# A nanobody against an ArnR1-like winged helix-turn-helix protein

The starting design is a 116-residue nanobody that sits against an ArnR1-like winged helix-turn-helix domain-containing protein from Thermoprotei. Residues are numbered sequentially along each chain, not by an antibody scheme.

Target: MNPREKLLAMLKAMVDRLVSPSDVIASTGLPRYEVLAAFHVFEALGIVKRVYSRGNYRLYQLTEEGVKLLKALEKKGDIKIDVEEVSIEAQEGEATISVEA

Starting nanobody: EVQLQASGGGLVQAGGSLRLSCAASRSISDFIILGWYRQAPGKQRELVASIIMDDFIYYPDSVKGRFAISRDNAENTVYLQMNSLKPEDTAVYYCNTRDPKGRNFWGQGTQVTVSS

Co-folded model of the target and the binder:
Amino acid sequence: MNPREKLLAMLKAMVDRLVSPSDVIASTGLPRYEVLAAFHVFEALGIVKRVYSRGNYRLYQLTEEGVKLLKALEKKGDIKIDVEEVSIEAQEGEATISVEA
Amino acid sequence: EVQLQASGGGLVQAGGSLRLSCAASRSISDFIILGWYRQAPGKQRELVASIIMDDFIYYPDSVKGRFAISRDNAENTVYLQMNSLKPEDTAVYYCNTRDPKGRNFWGQGTQVTVSS
């Protein structure tokens, strides 16, 4: 399974429900360390959000950006990712990621 | 195994209210997550309310303040109170439970239609 196929499989596993990283490991069959590392990246980039945390049990949901990424990955062709940052004094915001298929 | 039966859907005018019920065939205290999802035609199913670990309640921003999930352990029933309904709330609504082993159980849906 190539990196794009792995990414697609993980995002599909999160559609329509709250998931733990263990849920994604079980449904995709991907190595634990790959899924755990991917969740760090997903959370950092706003692809998922953590909706519950108690001890080591964490539940996540795809964000709107996560759904956009999923839809872009389902299409053939290259994906364009644009990153921009808004000025603090004008309209302080977070860095954003736009996905175009 | 559990059987879940959602009911209480119907046609309502925008701004109106509905209460959905989900009757379970066994004790709902057996589950770590109780939830309501919805699916509009042509869209992916989305979470609208969840009770997690008996006391944490989650709502997405699209319904927060308008929807309220609750449960009655004696009646083995989960409820969704929907207020200030909008046409974009039109969907089939499903209840879902998750047990401590991570297994998910889904009920049949109930149609909610909100007219303008």
């Amino acid at each position: 399974m190539n990196p794009r196929e792995k990414l697609l499989a993980m995002l599909k596993a999160m559609v329509d429900r709250l998931v733990s990283p263990s849920d994604v490991i079980a449904s995709t069959g991907l190595p634990r360390y790959e899924v755990l590392a991917a969740f760090h990246v997903f959370e950092a980039l706003g692809i998922v959000k953590r909706v519950y945390s108690r001890g080591n049990y964490r539940l996540y949901q795809l964000t709107e950006e996560g759904v956009k990424l999923l839809k872009a990955l389902e299409k053939k062709g290259d994906i364009k990712i644009d990153v921009e940052e808004v000025s603090i004094e004008a309209q302080e915001g977070e860095a954003t990621i736009s996905v175009e298929a | 195994e559990v059987q879940l039966q959602a009911s209480g859907g119907g046609l309502v005018q925008a701004g109106g209210s509905l209460r959905l019920s989900c009757a379970a065939s066994r004790s709902i205290s057996d589950f770590i997550i109780l939830g309501w999802y919805r699916q509009a035609p042509g869209k992916q199913r989305e979470l609208v309310a969840s009770i997690i670990m008996d006391d944490f309640i989650y709502y997405p921003d699209s319904v927060k303040g308008r929807f309220a999930i609750s449960r009655d352990n004696a009646e083995n029933t989960v409820y969704l109170q929907m207020n200030s309904l909008k046409p974009e709330d039109t969907a089939v609504y499903y209840c879902n439970t998750r047990d401590p082993k991570g297994r998910n159980f889904w009920g049949q849906g109930t149609q909610v239609t909100v007219s303008s």

The binder's CDR2 lies against the target's strands around Tyr52, joined by Ile33 of CDR1. Framework residues Tyr37, Arg45 and Leu47 meet the target loop from Asp16 to Leu18, while Arg98 in CDR3 reaches the target's helical Asp23.

All structures and outcomes here are computed, and none has been confirmed by experiment. Each step is compared with the reference, the best design up to that point.

## M53D/P100E

Binding with M53D/P100E is predicted to worsen. The binder's Met53 packs on the target's Tyr52 and Tyr57, while Pro100 has no steady partner. The variant finds no reliable pose, so neither new acid can be singled out.

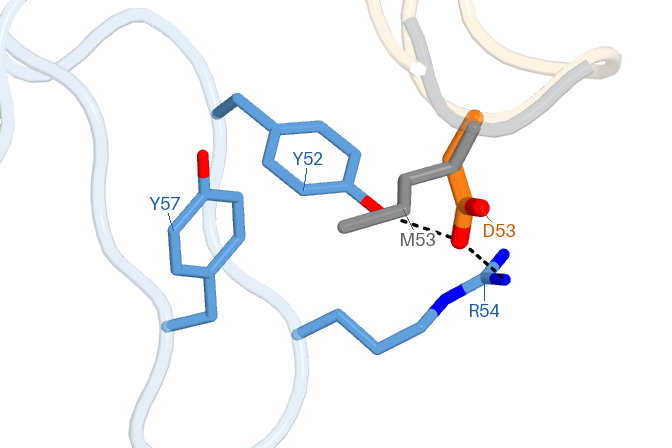
M53D near the target's Tyr52, Arg54 and Tyr57, with the old side chain gray, the new one orange and target residues blue. Throughout, dashed lines are the polar contacts of just the one model drawn; some don't hold up in repeat predictions, and the text doesn't count them.

## I52F/Y58H

The expected outcome of I52F/Y58H is a loss of binding. The binder's Ile52 rests on the target's Tyr52 and Leu59, and its Tyr58 packs on Val51 and hydrogen-bonds to Lys49 and Gln61. The variant's placement is uncertain. Phenylalanine may crowd the strands, or histidine may cover them poorly.

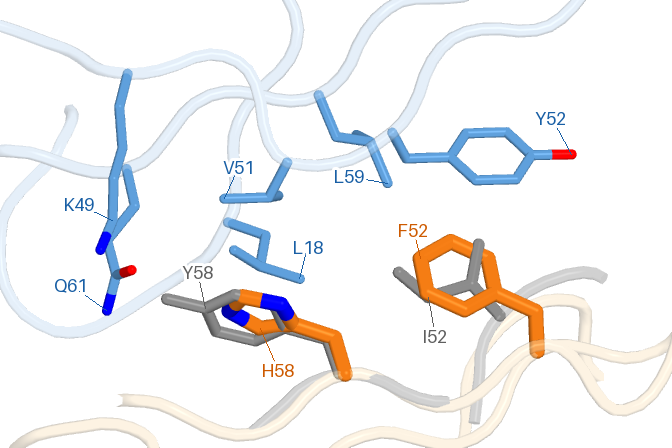
I52F/Y58H laid onto the earlier pose, near the target's Lys49, Val51, Tyr52 and Leu59.

## S50M/R98W

Owing to S50M/R98W, the modelled complex weakens. The binder's Ser50 only grazes the target's Leu18, but Arg98 forms a salt bridge with Asp23 and a hydrogen bond to the Leu18 backbone. Tryptophan cannot supply that charge, a plausible cause, though the variant has no dependable pose to inspect.

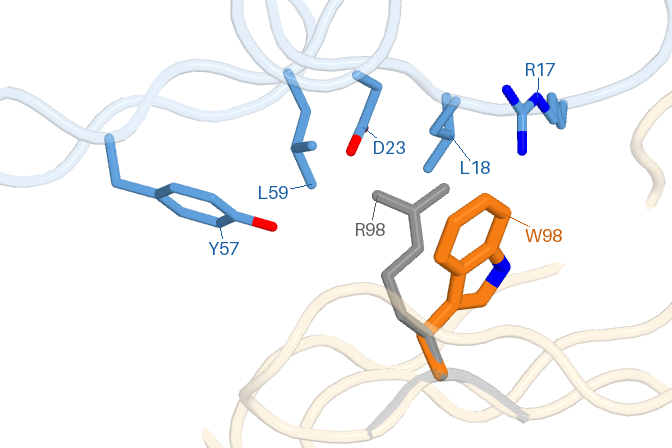
R98W laid onto the earlier pose, near the target's Arg17, Leu18 and Asp23.

## M53W

Summary for M53W: a predicted setback. The flexible methionine fits against the target's Tyr52 and Tyr57, whereas tryptophan leaves the binder without a convincing pose. The large, rigid ring is probably hard to accommodate here.

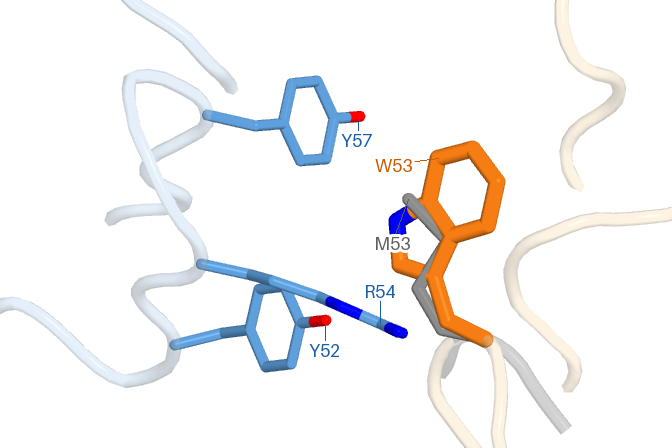
M53W near the target's Tyr52, Arg54 and Tyr57.

## I32V/R98K

Binding with I32V/R98K is predicted to hold. Lys98 keeps the arginine's bonds to the target's Asp23 and Leu18 backbone, and no longer crowds the like-charged Arg17. Val32 gives up a faint touch on the target's Tyr57. The reference stays.

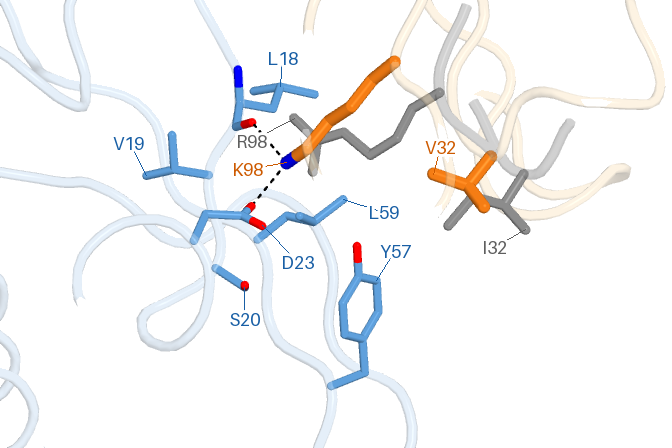
I32V/R98K near the target's Leu18, Asp23 and Tyr57.

## I52L/Y58K

The computed outcome of I52L/Y58K is weaker binding, with no trustworthy pose. Leucine alters the shape that meets the target's Tyr52 and Leu59. Lysine replaces the ring on Val51 and could bring a positive charge near the target's Lys49. Either might be responsible.

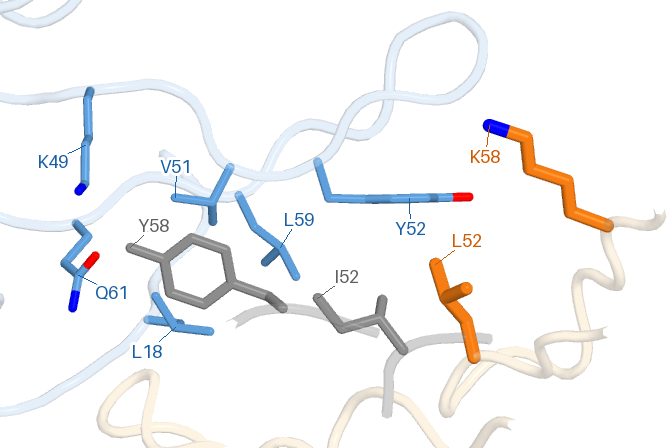
I52L/Y58K near the target's Lys49, Val51, Tyr52 and Leu59.

## F56A/R98K

With F56A/R98K, the modelled complex stays about as strong as before. Ala56 still packs on the target's Tyr52, and the binder's Asp55 now packs on and hydrogen-bonds to that tyrosine, perhaps making up for the missing ring. Lys98 again preserves the Asp23 salt bridge. Neither swap is kept.

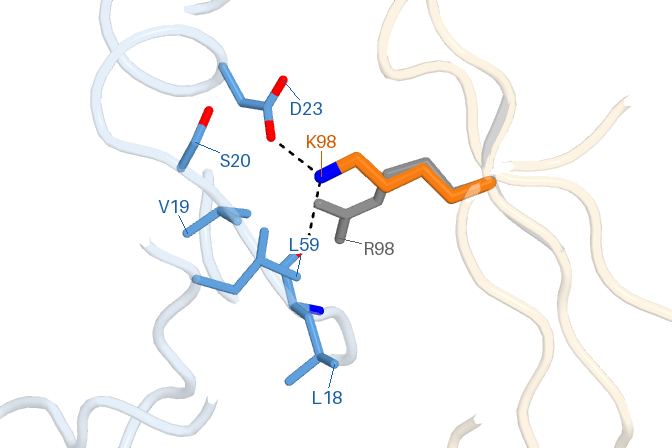
R98K near the target's Leu18 and Asp23, with the old binder laid onto the new pose.

## I32V/I33V

Summary for I32V/I33V: a predicted improvement. Val32 brushes the target's Tyr57 as isoleucine did, while Val33 trades packing on Leu59 for light contact with Leu18 and Leu59. The binder's Arg98 gains a hydrogen bond to Tyr57, so a slimmer CDR1 may let its neighbours settle better. Both swaps enter the reference.

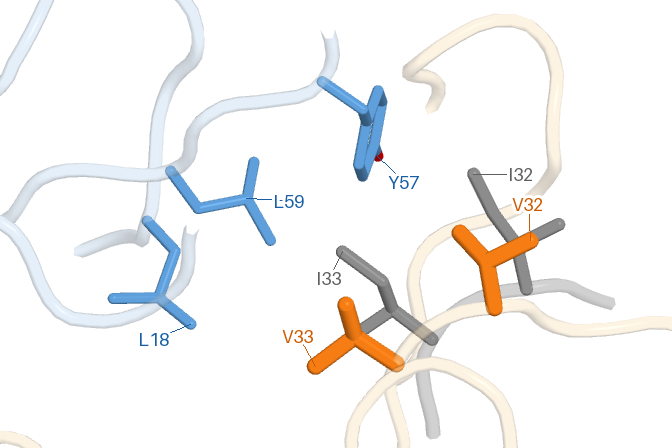
I32V/I33V near the target's Leu18, Tyr57 and Leu59.

## Y58L/G102Q

Binding with Y58L/G102Q is predicted to worsen sharply. In the reference, Tyr58 hydrogen-bonds to the target's Lys49 and packs on Val51, and Gly102 just reaches Asp23. The variant cannot be placed with confidence, and the old contacts do not reveal which swap is at fault.

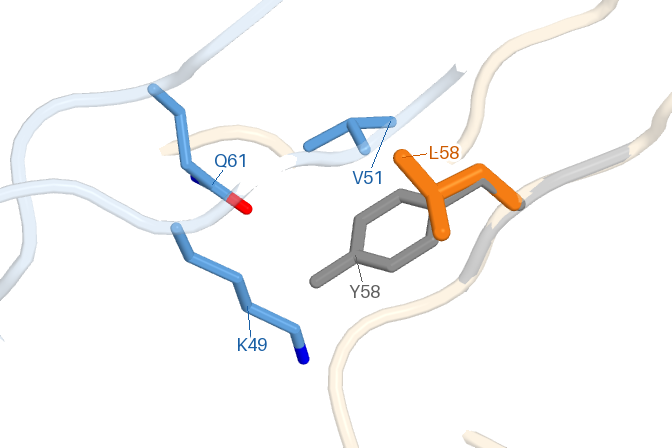
Y58L laid onto the earlier pose, near the target's Lys49, Val51 and Gln61.

## R98K/G102H

The expected outcome of R98K/G102H is a gain in binding. Where glycine offered almost nothing, His102 packs on the target's Ser22, Asp23 and Ala26 and hydrogen-bonds to Asp23. Lys98 retains the salt bridge but loses the bond to Tyr57, and the binder's Tyr37 picks up the target's Asp16. A polar ring seems well suited to this helix surface. Both swaps are carried forward.

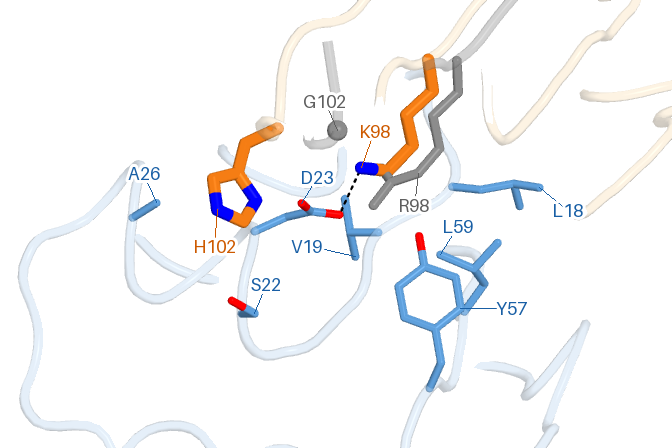
R98K/G102H near the target's Ser22, Asp23, Ala26 and Tyr57.

## F56D/P100E

Owing to F56D/P100E, the modelled complex weakens greatly. The binder's Phe56 packs on the target's Tyr52, and Pro100 has no lasting contact. No reliable pose emerges with the two acids. Losing the ring's packing may matter in this arrangement, although alanine was tolerated earlier.

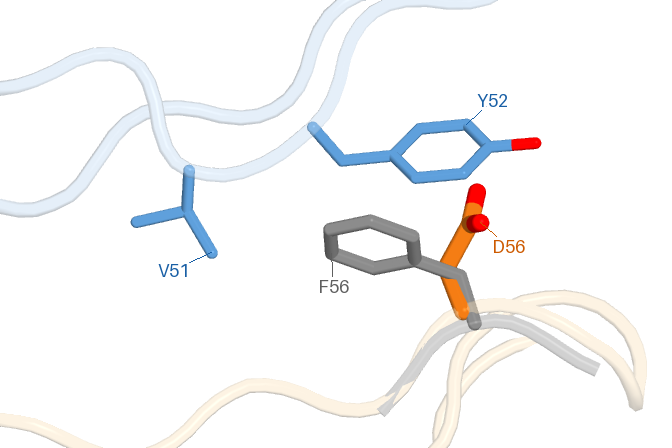
F56D laid onto the earlier pose, near the target's Val51 and Tyr52.

## P100E/H102G

Summary for P100E/H102G: a predicted setback. Glu100, like proline, finds no steady partner. Returning to glycine at 102 removes the packing on the target's Ser22, Asp23 and Ala26 and the hydrogen bond to Asp23, which is the likelier cause.

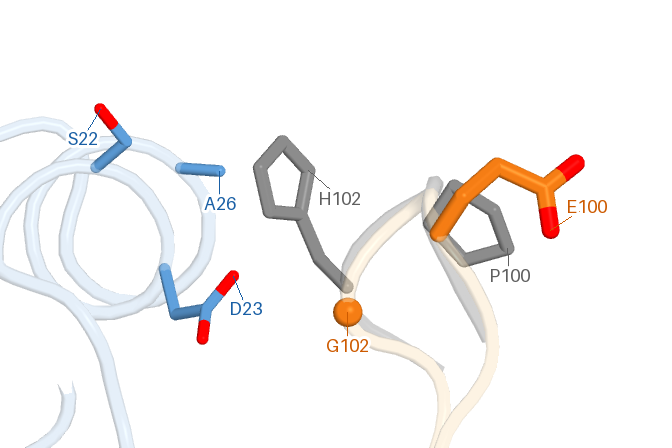
P100E/H102G, with the target's Ser22, Asp23 and Ala26.

## I52M/F56S

Binding with I52M/F56S is predicted to fall steeply, and the pose becomes uncertain. Both original side chains pack on the target's Tyr52, and Ile52 also covers Leu59. A flexible methionine and a small serine together may leave that patch poorly supported.

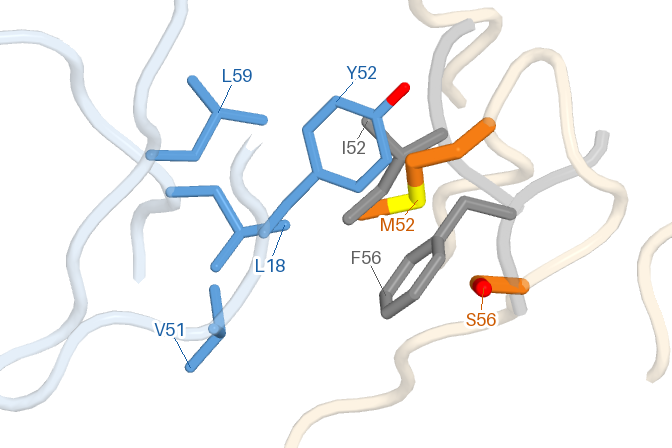
I52M/F56S near the target's Val51, Tyr52 and Leu59.

## M53F/K98Y

The computed outcome of M53F/K98Y is a large loss of binding, with no credible pose. Tyrosine cannot replace Lys98's salt bridge to the target's Asp23, and phenylalanine puts a rigid ring where Met53 meets Tyr52 and Tyr57. Both echo earlier aromatic swaps at these positions, but their shares cannot be separated.

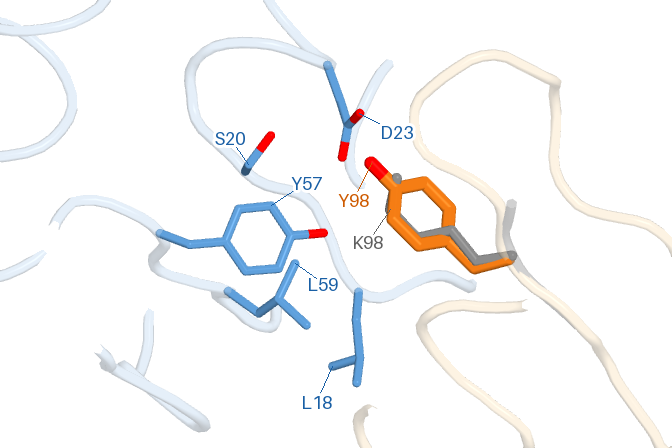
K98Y laid onto the earlier pose, near the target's Leu18, Asp23 and Tyr57.

## P100E

With P100E, the modelled complex stays much as it was. Neither proline nor glutamate holds a steady contact, though the binder's Lys98 gains a hydrogen bond to the target's Tyr57. This suggests that F56D and H102G drove the losses when each was paired with P100E on this reference. The swap is not kept.

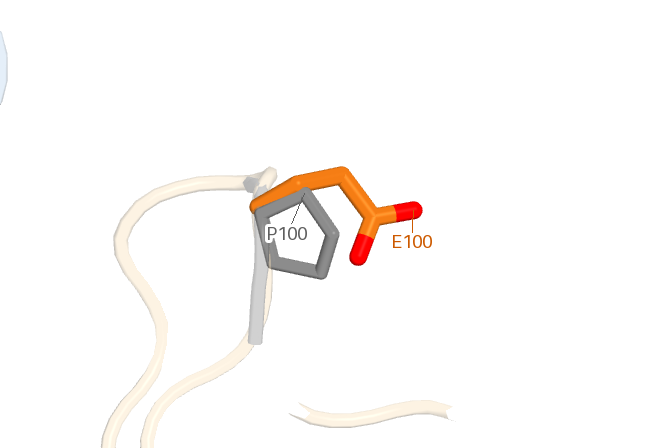
P100E, with no target residue close enough to be drawn.

## Y58I/P100E

Summary for Y58I/P100E: a predicted improvement. Ile58 gives up the hydrogen bond to the target's Lys49 but packs on both Leu18 and Val51, a good match for a branched hydrocarbon. Glu100 only skims Tyr57.

The pose also shifts. The binder's Val32 now packs on the target's Tyr57, and Glu46 on Asp16 despite their like charges. Packing is lost between the binder's Tyr37, Leu47 and Phe56 and the target's Asp16, Leu18 and Tyr52, respectively. Since P100E alone was neutral, Y58I probably drives the gain. Both swaps join the reference.

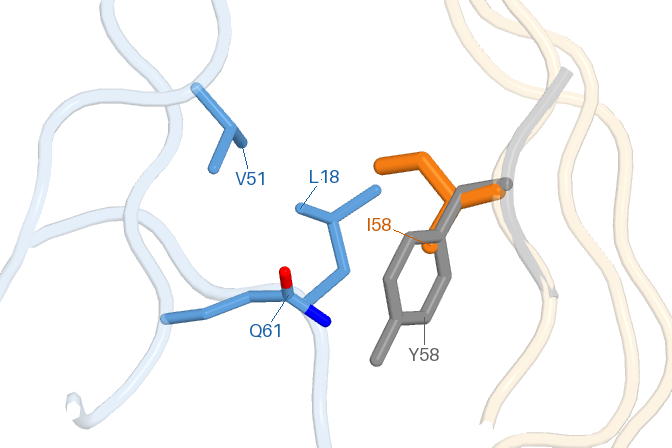
Y58I near the target's Leu18, Val51 and Gln61, with the old binder laid onto the new pose.

## F56D

Binding with F56D is predicted to hold. Phe56 now only grazes the target's Val51, and aspartate lightly touches Val51 and Tyr52, while the binder's Val33 gains packing on Leu18. With the ring already off Tyr52, there seems little to lose. The reference keeps Phe56.

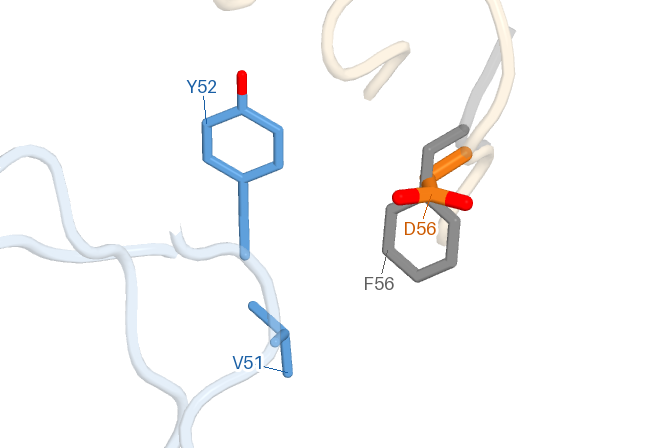
F56D near the target's Val51 and Tyr52.

## M53D

The expected outcome of M53D is a gain in binding. Met53 only packs on the target's Tyr52, whereas Asp53 keeps that packing and adds a hydrogen bond to it and a salt bridge with Arg54. The binder's Glu100 now pairs with Arg54 too. These acids fared poorly together on the starting design, so their benefit probably depends on the intervening swaps and shifted pose. M53D is carried forward.

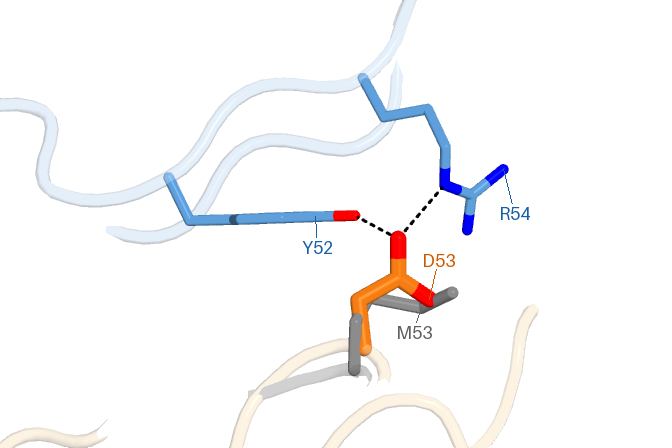
M53D near the target's Tyr52 and Arg54.

## D53L/E100S

Owing to D53L/E100S, the modelled complex weakens markedly. Leu53 makes only faint contact with the target's Tyr52 and Arg54, and Ser100 merely brushes Tyr57. Both salt bridges and the hydrogen bond to Tyr52 disappear. The binder's Asp54 pairs with the target's Arg54 instead, but apparently cannot compensate.

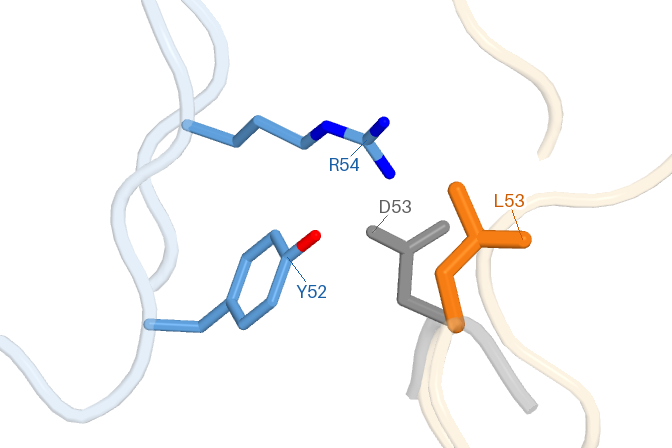
D53L near the target's Tyr52 and Arg54.

## The final design

The best design is the reference reached with M53D alone, carrying I32V/I33V/M53D/Y58I/R98K/P100E/G102H. It is predicted to bind far better than the start, with a confidently modelled interface.

Final nanobody: EVQLQASGGGLVQAGGSLRLSCAASRSISDFVVLGWYRQAPGKQRELVASIIDDDFIIYPDSVKGRFAISRDNAENTVYLQMNSLKPEDTAVYYCNTKDEKHRNFWGQGTQVTVSS

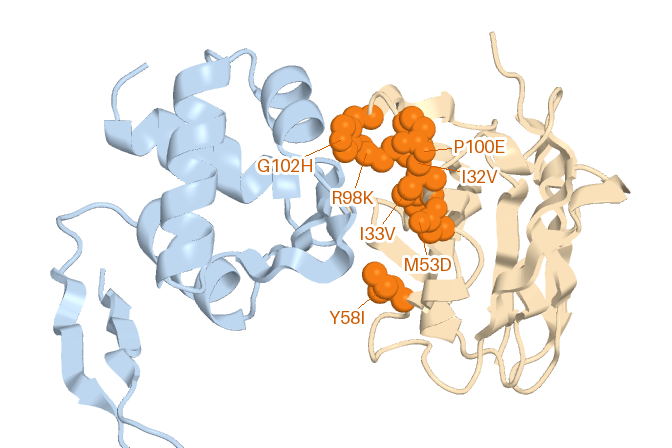
The final complex, with the target pale blue, the binder pale orange and side chains that differ from the start as orange spheres.

## What this target wants from a binder

The predictions favor branched hydrophobic side chains over the target's strands. The binder's Ile52 covers Leu18, Tyr52 and Leu59, Ile58 sits on Val51, and Val32 on Tyr57. The framework meets the target's Asp16 to Leu18 loop, partly through backbone hydrogen bonds.

Around this core, they favor complementary charges: acids at binder positions 53 and 100 for the target's Arg54, once the pose allows it, and a positive side chain at 98 for Asp23. Histidine is favored at 102, where it finally packs on the target's Ser20, Ser22 and Tyr57 and hydrogen-bonds to Ser20, while the binder's Asn104 bonds to Asp23.

The predictions argue against aromatic rings at 53 or 98, glycine at 102, and removing both acids that face Arg54. Every replacement of Ile52 also fared worse, though always alongside another swap. Position 56 appears to tolerate an acid only once its ring has left the target's Tyr52, so a swap is best judged again whenever the pose moves.